Researcher: The target is gamma-glutamylcyclotransferase from Alphaproteobacteria.

Target sequence: MTSDVDPERVILLFSYGTLQDPAVQLACFGRLLTGEPDTVAGYRRGTITIVEAGAPDPATYPILDASDDANDRVAGVVLTLDQAGLARADDYEGPEYRRVRVRTQSGRDAWVYIRA

Starting nanobody, numbered sequentially along its chain: QVQLQESGGGLVQAGGSLRLSCAASGRTLDRAFLGWFRQAPGKEREFVATIRWSGGNTYYTDSVKGRFTISRDNAKNTVYLQMNSLKPDDTAVYYCAALFGRPGSLTSESSYNYWGQGTQVTVSS

This is the structural model for those sequences.
Amino acid sequence: MTSDVDPERVILLFSYGTLQDPAVQLACFGRLLTGEPDTVAGYRRGTITIVEAGAPDPATYPILDASDDANDRVAGVVLTLDQAGLARADDYEGPEYRRVRVRTQSGRDAWVYIRA
Amino acid sequence: QVQLQESGGGLVQAGGSLRLSCAASGRTLDRAFLGWFRQAPGKEREFVATIRWSGGNTYYTDSVKGRFTISRDNAKNTVYLQMNSLKPDDTAVYYCAALFGRPGSLTSESSYNYWGQGTQVTVSS
């Protein structure tokens, strides 16, 4: 049975972390991604410390939490993906993050990874 | 813990080819980056190439693009570096390295958690 996902459908991902790095994009997606600066309101940027499976030391990464202040804003970049790319982003971000839908301040419907 | 064991180094004439292997043991590599760094005499250790174990996508430093190919064999938990069109400037100790997690910089040696002992590659003119 073939997938009913349109491979040409544009998927937008708001990135505030390392998925913006071109080397990471090439190593995770096999290509550079088109990106445009944007912001998301109603979230605040914090940090999370993760002891990655296999790693000897913890590492610290940015993470978003929903904010009670609707004026809180997070700057980032909206990356353009396809469905395969979204699956690879899920694999990269791991279980400490979950993906939710947002409307960016420029009016884009995008995914964002937040605290799981 | 992860152990990395390089092999395949040696002496080769300029223009020749050599294939390095790095066997990984101890943990699954599902979300790892496996890569190669090298250190020439009197120089700092520098990034050469990396592969994302999941998906198999790769990233190379500019000086080796088109000449070196990193690849992996899932069944053997082994990463390879095929080095073609070798130059004397490629002479170095080559180190296999593994990164678990999300890198701050994919090309920085400080991002990599585990290291092999190194294998010498010498390219004669």

Modeller: Every structure and every verdict on binding here comes from prediction, not measurement.

Researcher: The first trial is G55A, in the binder's CDR2, where the glycine grazes target R88. What happens?

Modeller: Predicted affinity is about the same, so the starting design stays as the parent. The alanine rests against target R88, but one extra methyl group apparently adds little.

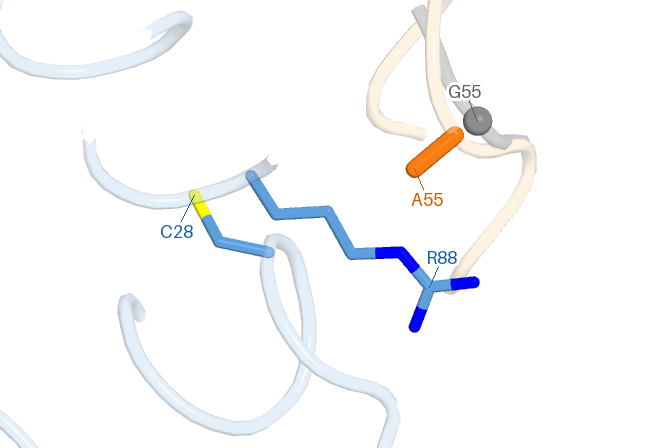
G55A near target C28 and R88, with the old side chain in gray, the new one in orange and target residues in blue. Throughout, dashed lines are the polar contacts of just the one model drawn; some don't hold up in repeat predictions, and the text doesn't count them.

Researcher: What about F33H+G101L? Binder F33, in CDR1, lies against target A27, C28 and Y92, while G101, in CDR3, just reaches target E52.

Modeller: The pair ranks far lower and is dropped. No reliable bound arrangement emerges, so the new contacts are unknown. Either a more polar ring at 33 or added bulk at 101 could be responsible.

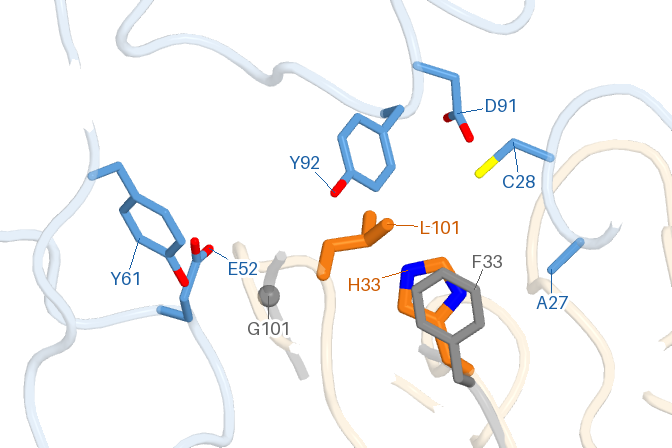
F33H+G101L laid onto the parent's pose, with target A27, C28, E52 and Y92.

Researcher: Next is R52M+S54N in CDR2. Binder R52 forms a salt bridge with target D91 and touches Y92, and binder S54 hydrogen-bonds to that same aspartate.

Modeller: This is a poorer predicted binder, so the parent stands. M52 settles against target A27, C28 and Y92, while N54 touches target D91 without the hydrogen bond. Binder R31 and W53 gain polar contacts with that aspartate, but binder F33 loses target A27 and C28. This trial alone cannot assign the cost to either mutation.

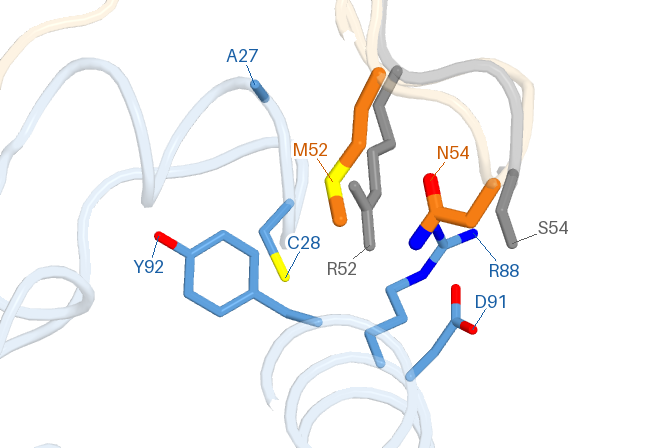
R52M+S54N beside target A27, C28, D91 and Y92.

Researcher: And F33W, enlarging the ring that meets target A27, C28 and Y92?

Modeller: Predicted affinity falls steeply, and F33 stays. The variant cannot be placed on the target with confidence. Perhaps the indole is too large for the space that phenylalanine fills.

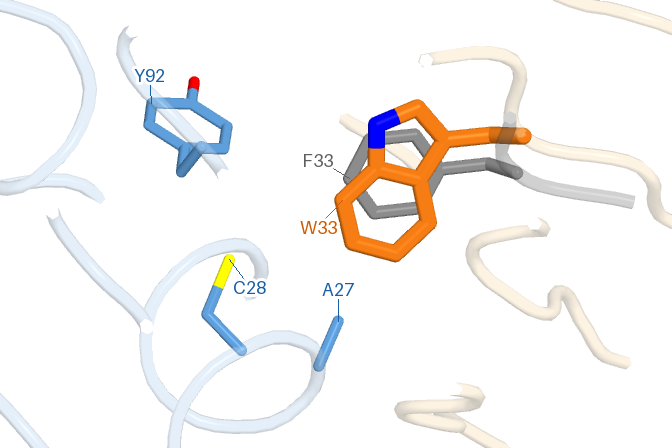
F33W with target A27, C28 and Y92.

Researcher: How does R102K fare in CDR3? The arginine makes salt bridges with target E52 and E96, lies against Y61, Y92 and E93, and hydrogen-bonds to the E93 backbone.

Modeller: It ranks higher and becomes the parent. K102 keeps that packing and the hydrogen bond from its own backbone to target Y61. Its salt bridge is now with target E93, and it also touches and hydrogen-bonds to target Y97. The compact ammonium group probably suits this acidic, tyrosine-lined site better than arginine's broad guanidinium.

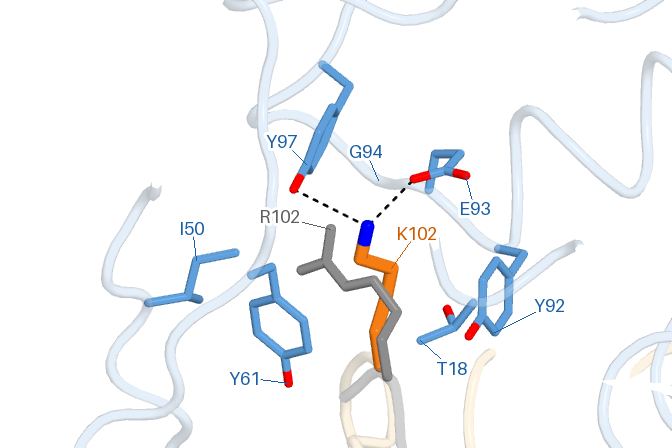
R102K among target Y61, Y92, E93 and Y97.

Researcher: What does T58A do? This CDR2 threonine only brushes target L26 and A27.

Modeller: Predicted binding is essentially unchanged, and the mutation is not kept. The alanine is just as peripheral, which may explain the tolerance. Binder R27 and F100 pick up contacts with target E52, without evident benefit.

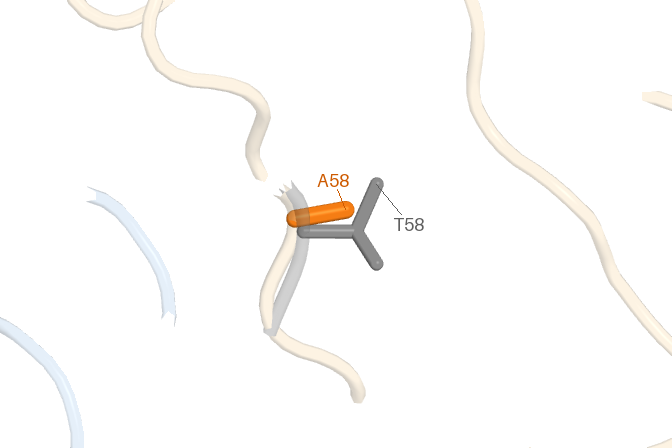
T58A, with no target residue close enough to be drawn.

Researcher: Then comes R52Y+N57F. Binder R52 pairs with target D91, and N57, also in CDR2, sits against target A27 and G30.

Modeller: Together they are expected to hurt binding badly, and neither is kept. Y52 covers target A27, C28 and Y92 and trades the D91 salt bridge for a hydrogen bond. F57 reaches target A27, F29, G30 and R88. These broader contacts don't explain the loss, though two new rings might crowd the loop.

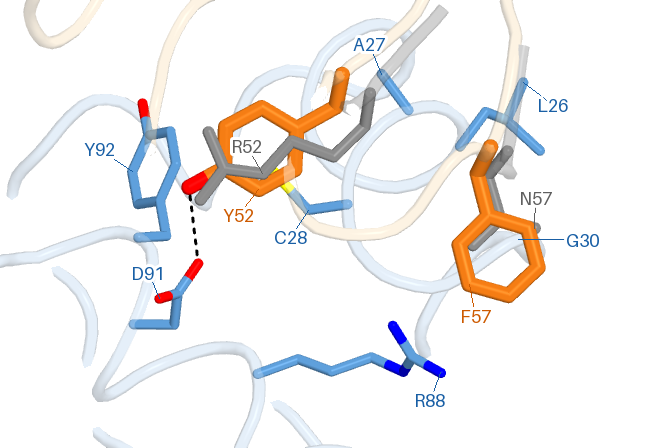
R52Y+N57F with target A27, C28, G30, R88, D91 and Y92.

Researcher: What about N113H in CDR3? In the parent, the asparagine skims target E52, G54 and A55.

Modeller: Predicted affinity rises, so N113H joins R102K in the parent. The histidine lies against target A55 and P56, binder F100 gains contact with target G54 and A55, and binder K102 hydrogen-bonds to the target's E93 backbone. A flat ring plausibly gives this loop of small residues more surface to rest on.

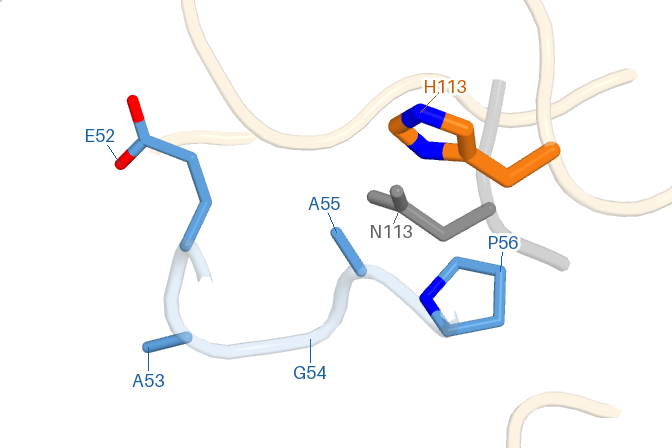
N113H beside the target loop from E52 to P56.

Researcher: And S54N by itself? The serine now makes only glancing contact with target D91.

Modeller: It is a much poorer predicted binder, so S54 stays. The asparagine hydrogen-bonds to target D91, so the contacts offer no explanation. The result does suggest that S54N contributed to the decline of R52M+S54N.

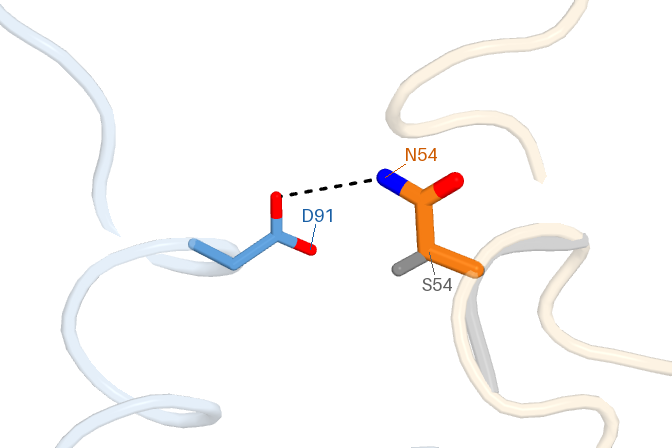
S54N next to target D91.

Researcher: How about R52M+T58A? Binder R52 has its salt bridge to target D91 and touches Y92, while binder T58 is at the fringe of target L26 and A27.

Modeller: The pair is predicted to improve binding, and both enter the parent. M52 lies on target A27, C28 and Y92, taking over the first two from binder F33. Binder W53 now meets target D91 and Y92 and hydrogen-bonds to the aspartate, though binder K102 loses its bond to the target's E93 backbone. A58 remains peripheral.

Since T58A alone makes little difference on an earlier parent, R52M is the likelier contributor. A flexible, nonpolar side chain may suit this patch, with W53 supplying target D91 with another partner.

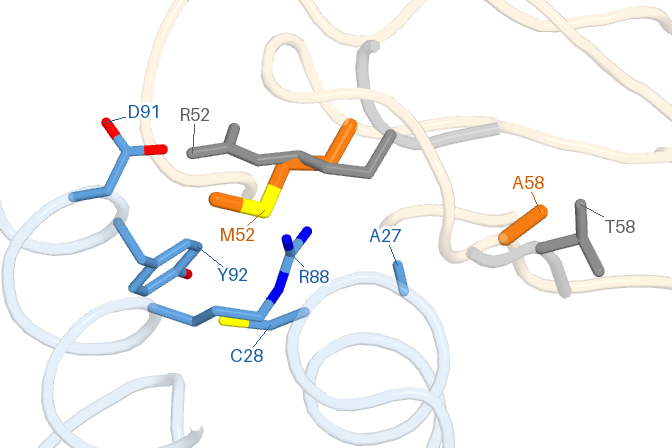
R52M+T58A with target A27, C28, D91 and Y92.

Researcher: Next is L106P. This CDR3 leucine rests on A23 and V24 in a target helix.

Modeller: It ranks far below the parent and is discarded. Proline touches the same residues, but binder W53 loses its contacts with target D91 and Y92. Proline's constrained backbone may reshape CDR3 and shift how the whole nanobody sits.

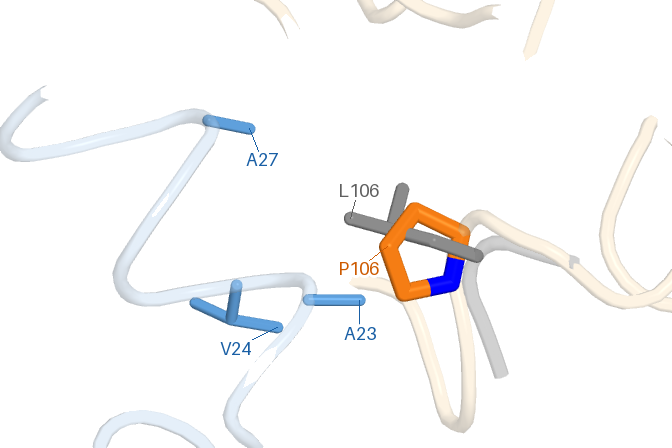
L106P against target A23, V24 and A27.

Researcher: What happens with F33L, now that the phenylalanine's packing partner is target Y92?

Modeller: Predicted affinity falls sharply, leaving the parent unchanged. There is no dependable model of the complex to inspect. My inference is that leucine, though hydrophobic, cannot replace an aromatic ring against that tyrosine.

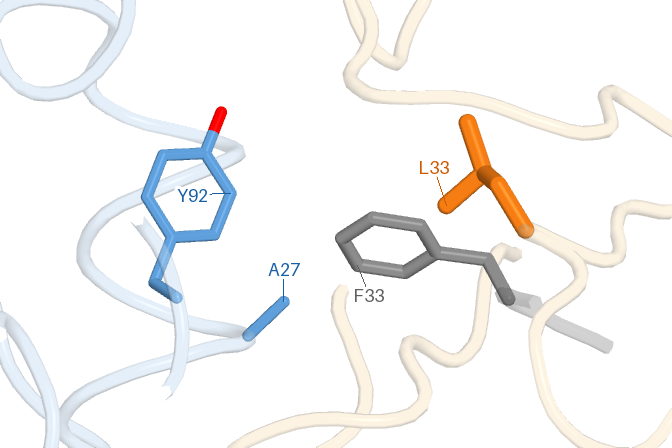
F33L near target A27 and Y92.

Researcher: And R31N+P103N? R31, in CDR1, forms a salt bridge with target E52 and hydrogen-bonds to the backbone of target D91 and Y92. P103, in CDR3, leans on target Y92.

Modeller: The combination is predicted to impair binding severely and is set aside. Its placement is too uncertain to read contacts from. Asparagine lacks arginine's reach and charge, and also proline's rigidity, so either mutation could be costly.

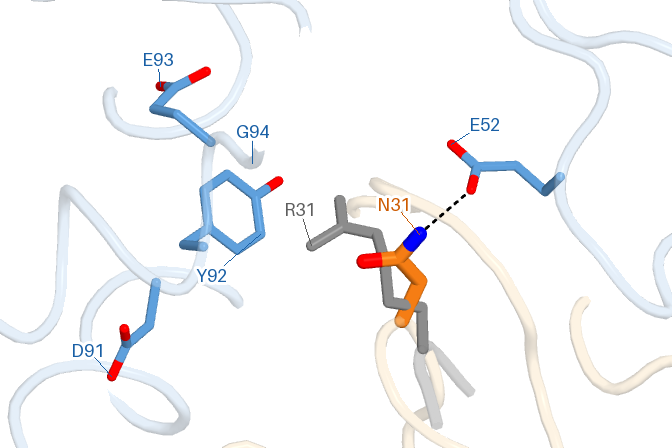
R31N with target E52, D91, Y92 and E93.

Researcher: What does F33W do on the current parent, where F33 contacts target Y92 and binder M52 covers target A27 and C28?

Modeller: It again ranks much lower, and F33 is retained. The tryptophan touches target A27 and Y92, but binder M52 loses target A27 and binder W53 loses target D91. The larger ring seems to win its room at its neighbours' expense.

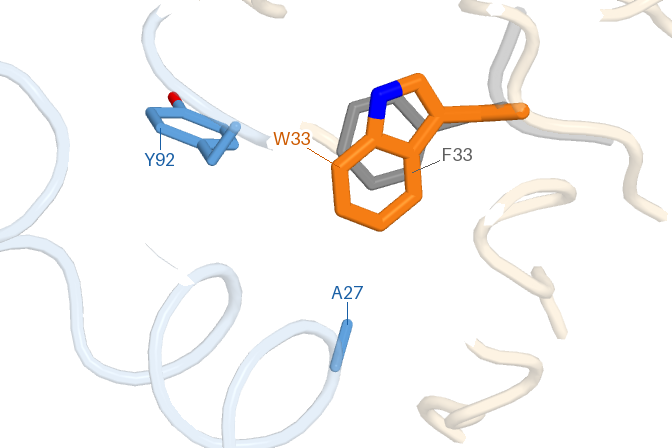
F33W beside target A27 and Y92.

Researcher: How about F33L+F100Y? Binder F33 meets target Y92, and F100, in CDR3, lies along target A53, G54 and A55.

Modeller: That makes a far poorer predicted binder, which is not carried forward. No trustworthy binding geometry results. F33L alone does the same, so this says little about tyrosine at 100.

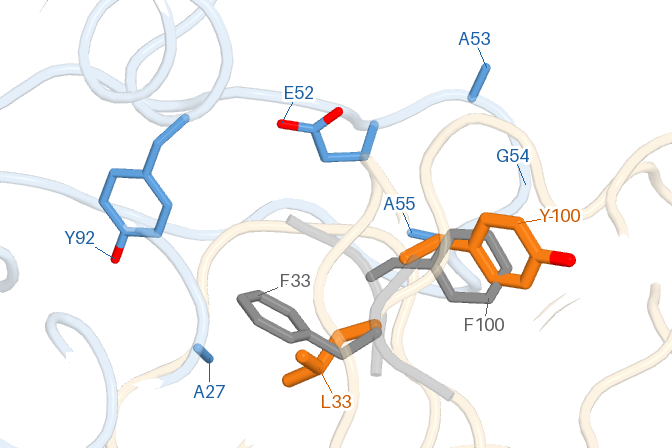
F33L+F100Y laid onto the parent's pose, with target A53, G54, A55 and Y92.

Researcher: And G55Y, at the CDR2 glycine that lightly touches target R88?

Modeller: It is expected to hurt binding greatly, so the glycine stays. The tyrosine lies against target R88 and D91 and hydrogen-bonds to the latter. Meanwhile binder W53 loses that aspartate and binder M52 loses target Y92. Since alanine is tolerated on the starting design, the likely problem is a large side chain displacing existing contacts.

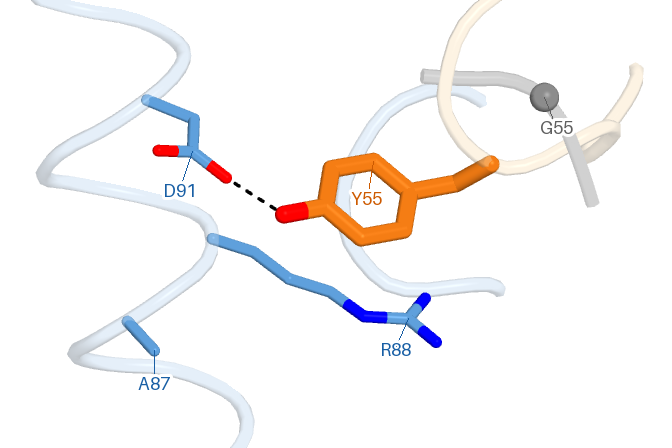
G55Y with target A87, R88 and D91.

Researcher: What about F100M+P103Y? Binder F100 covers target A53, G54 and A55, and binder P103 sits against target Y92.

Modeller: Predicted affinity falls a long way, and the parent stands. M100 keeps target G54 and A55 but not A53, while Y103 meets target A59 instead of Y92. Binder K102 loses its packing against target E93 and its hydrogen bond to Y97. Disturbing that lysine's site may be the cause, but the two mutations cannot be separated.

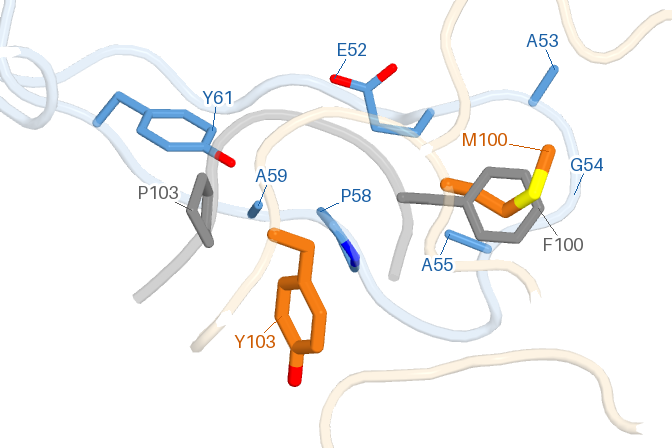
F100M+P103Y with target A53, G54, A55, A59 and Y61.

Researcher: Which design is best overall?

Modeller: The one carrying R52M+T58A+R102K+N113H. It ranks far higher than the starting nanobody, and its interface is predicted with confidence.

Final sequence: QVQLQESGGGLVQAGGSLRLSCAASGRTLDRAFLGWFRQAPGKEREFVATIMWSGGNAYYTDSVKGRFTISRDNAKNTVYLQMNSLKPDDTAVYYCAALFGKPGSLTSESSYHYWGQGTQVTVSS

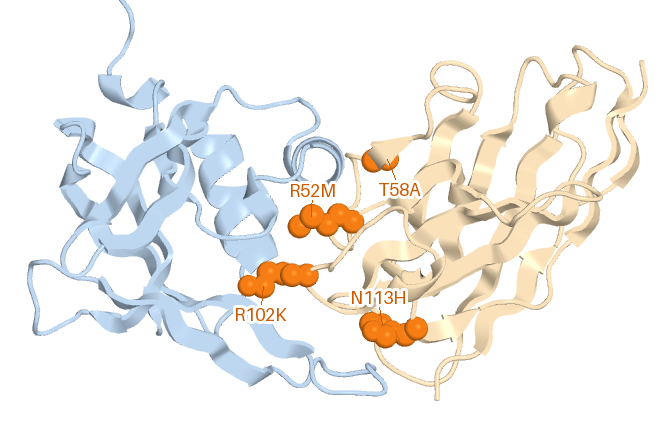
The whole final complex, with the target in pale blue, the binder in pale orange and the side chains that differ from the start as orange spheres.

Researcher: So what does this target want from a binder?

Modeller: The predictions favor a close-fitting, largely nonpolar cluster around target Y92, made by binder F33, M52, W53 and P103. Phenylalanine is preferred at 33 over both leucine and tryptophan. At 52, methionine appears to suit target A27 and C28, with binder W53 hydrogen-bonding to target D91.

They also favor well-placed positive charges. Lysine is preferred to arginine at 102, where it reaches target E93 and Y97. Binder R31 links target E52 with the backbone of D91 and Y92, although no trial isolates its value. Further out, the rings of binder F100, H113 and Y114 cover the target loop from A53 to P56, and binder L106 rests on target A23 and V24. Position 58 accepts threonine or alanine.

The predictions argue against asparagine at 54, a bulky residue like tyrosine at 55, proline at 106, and aromatic rings at 52 and 57 together. Several variants gain contacts yet rank much lower, so avoid adding one at the expense of those already surrounding target D91, Y92 and E93.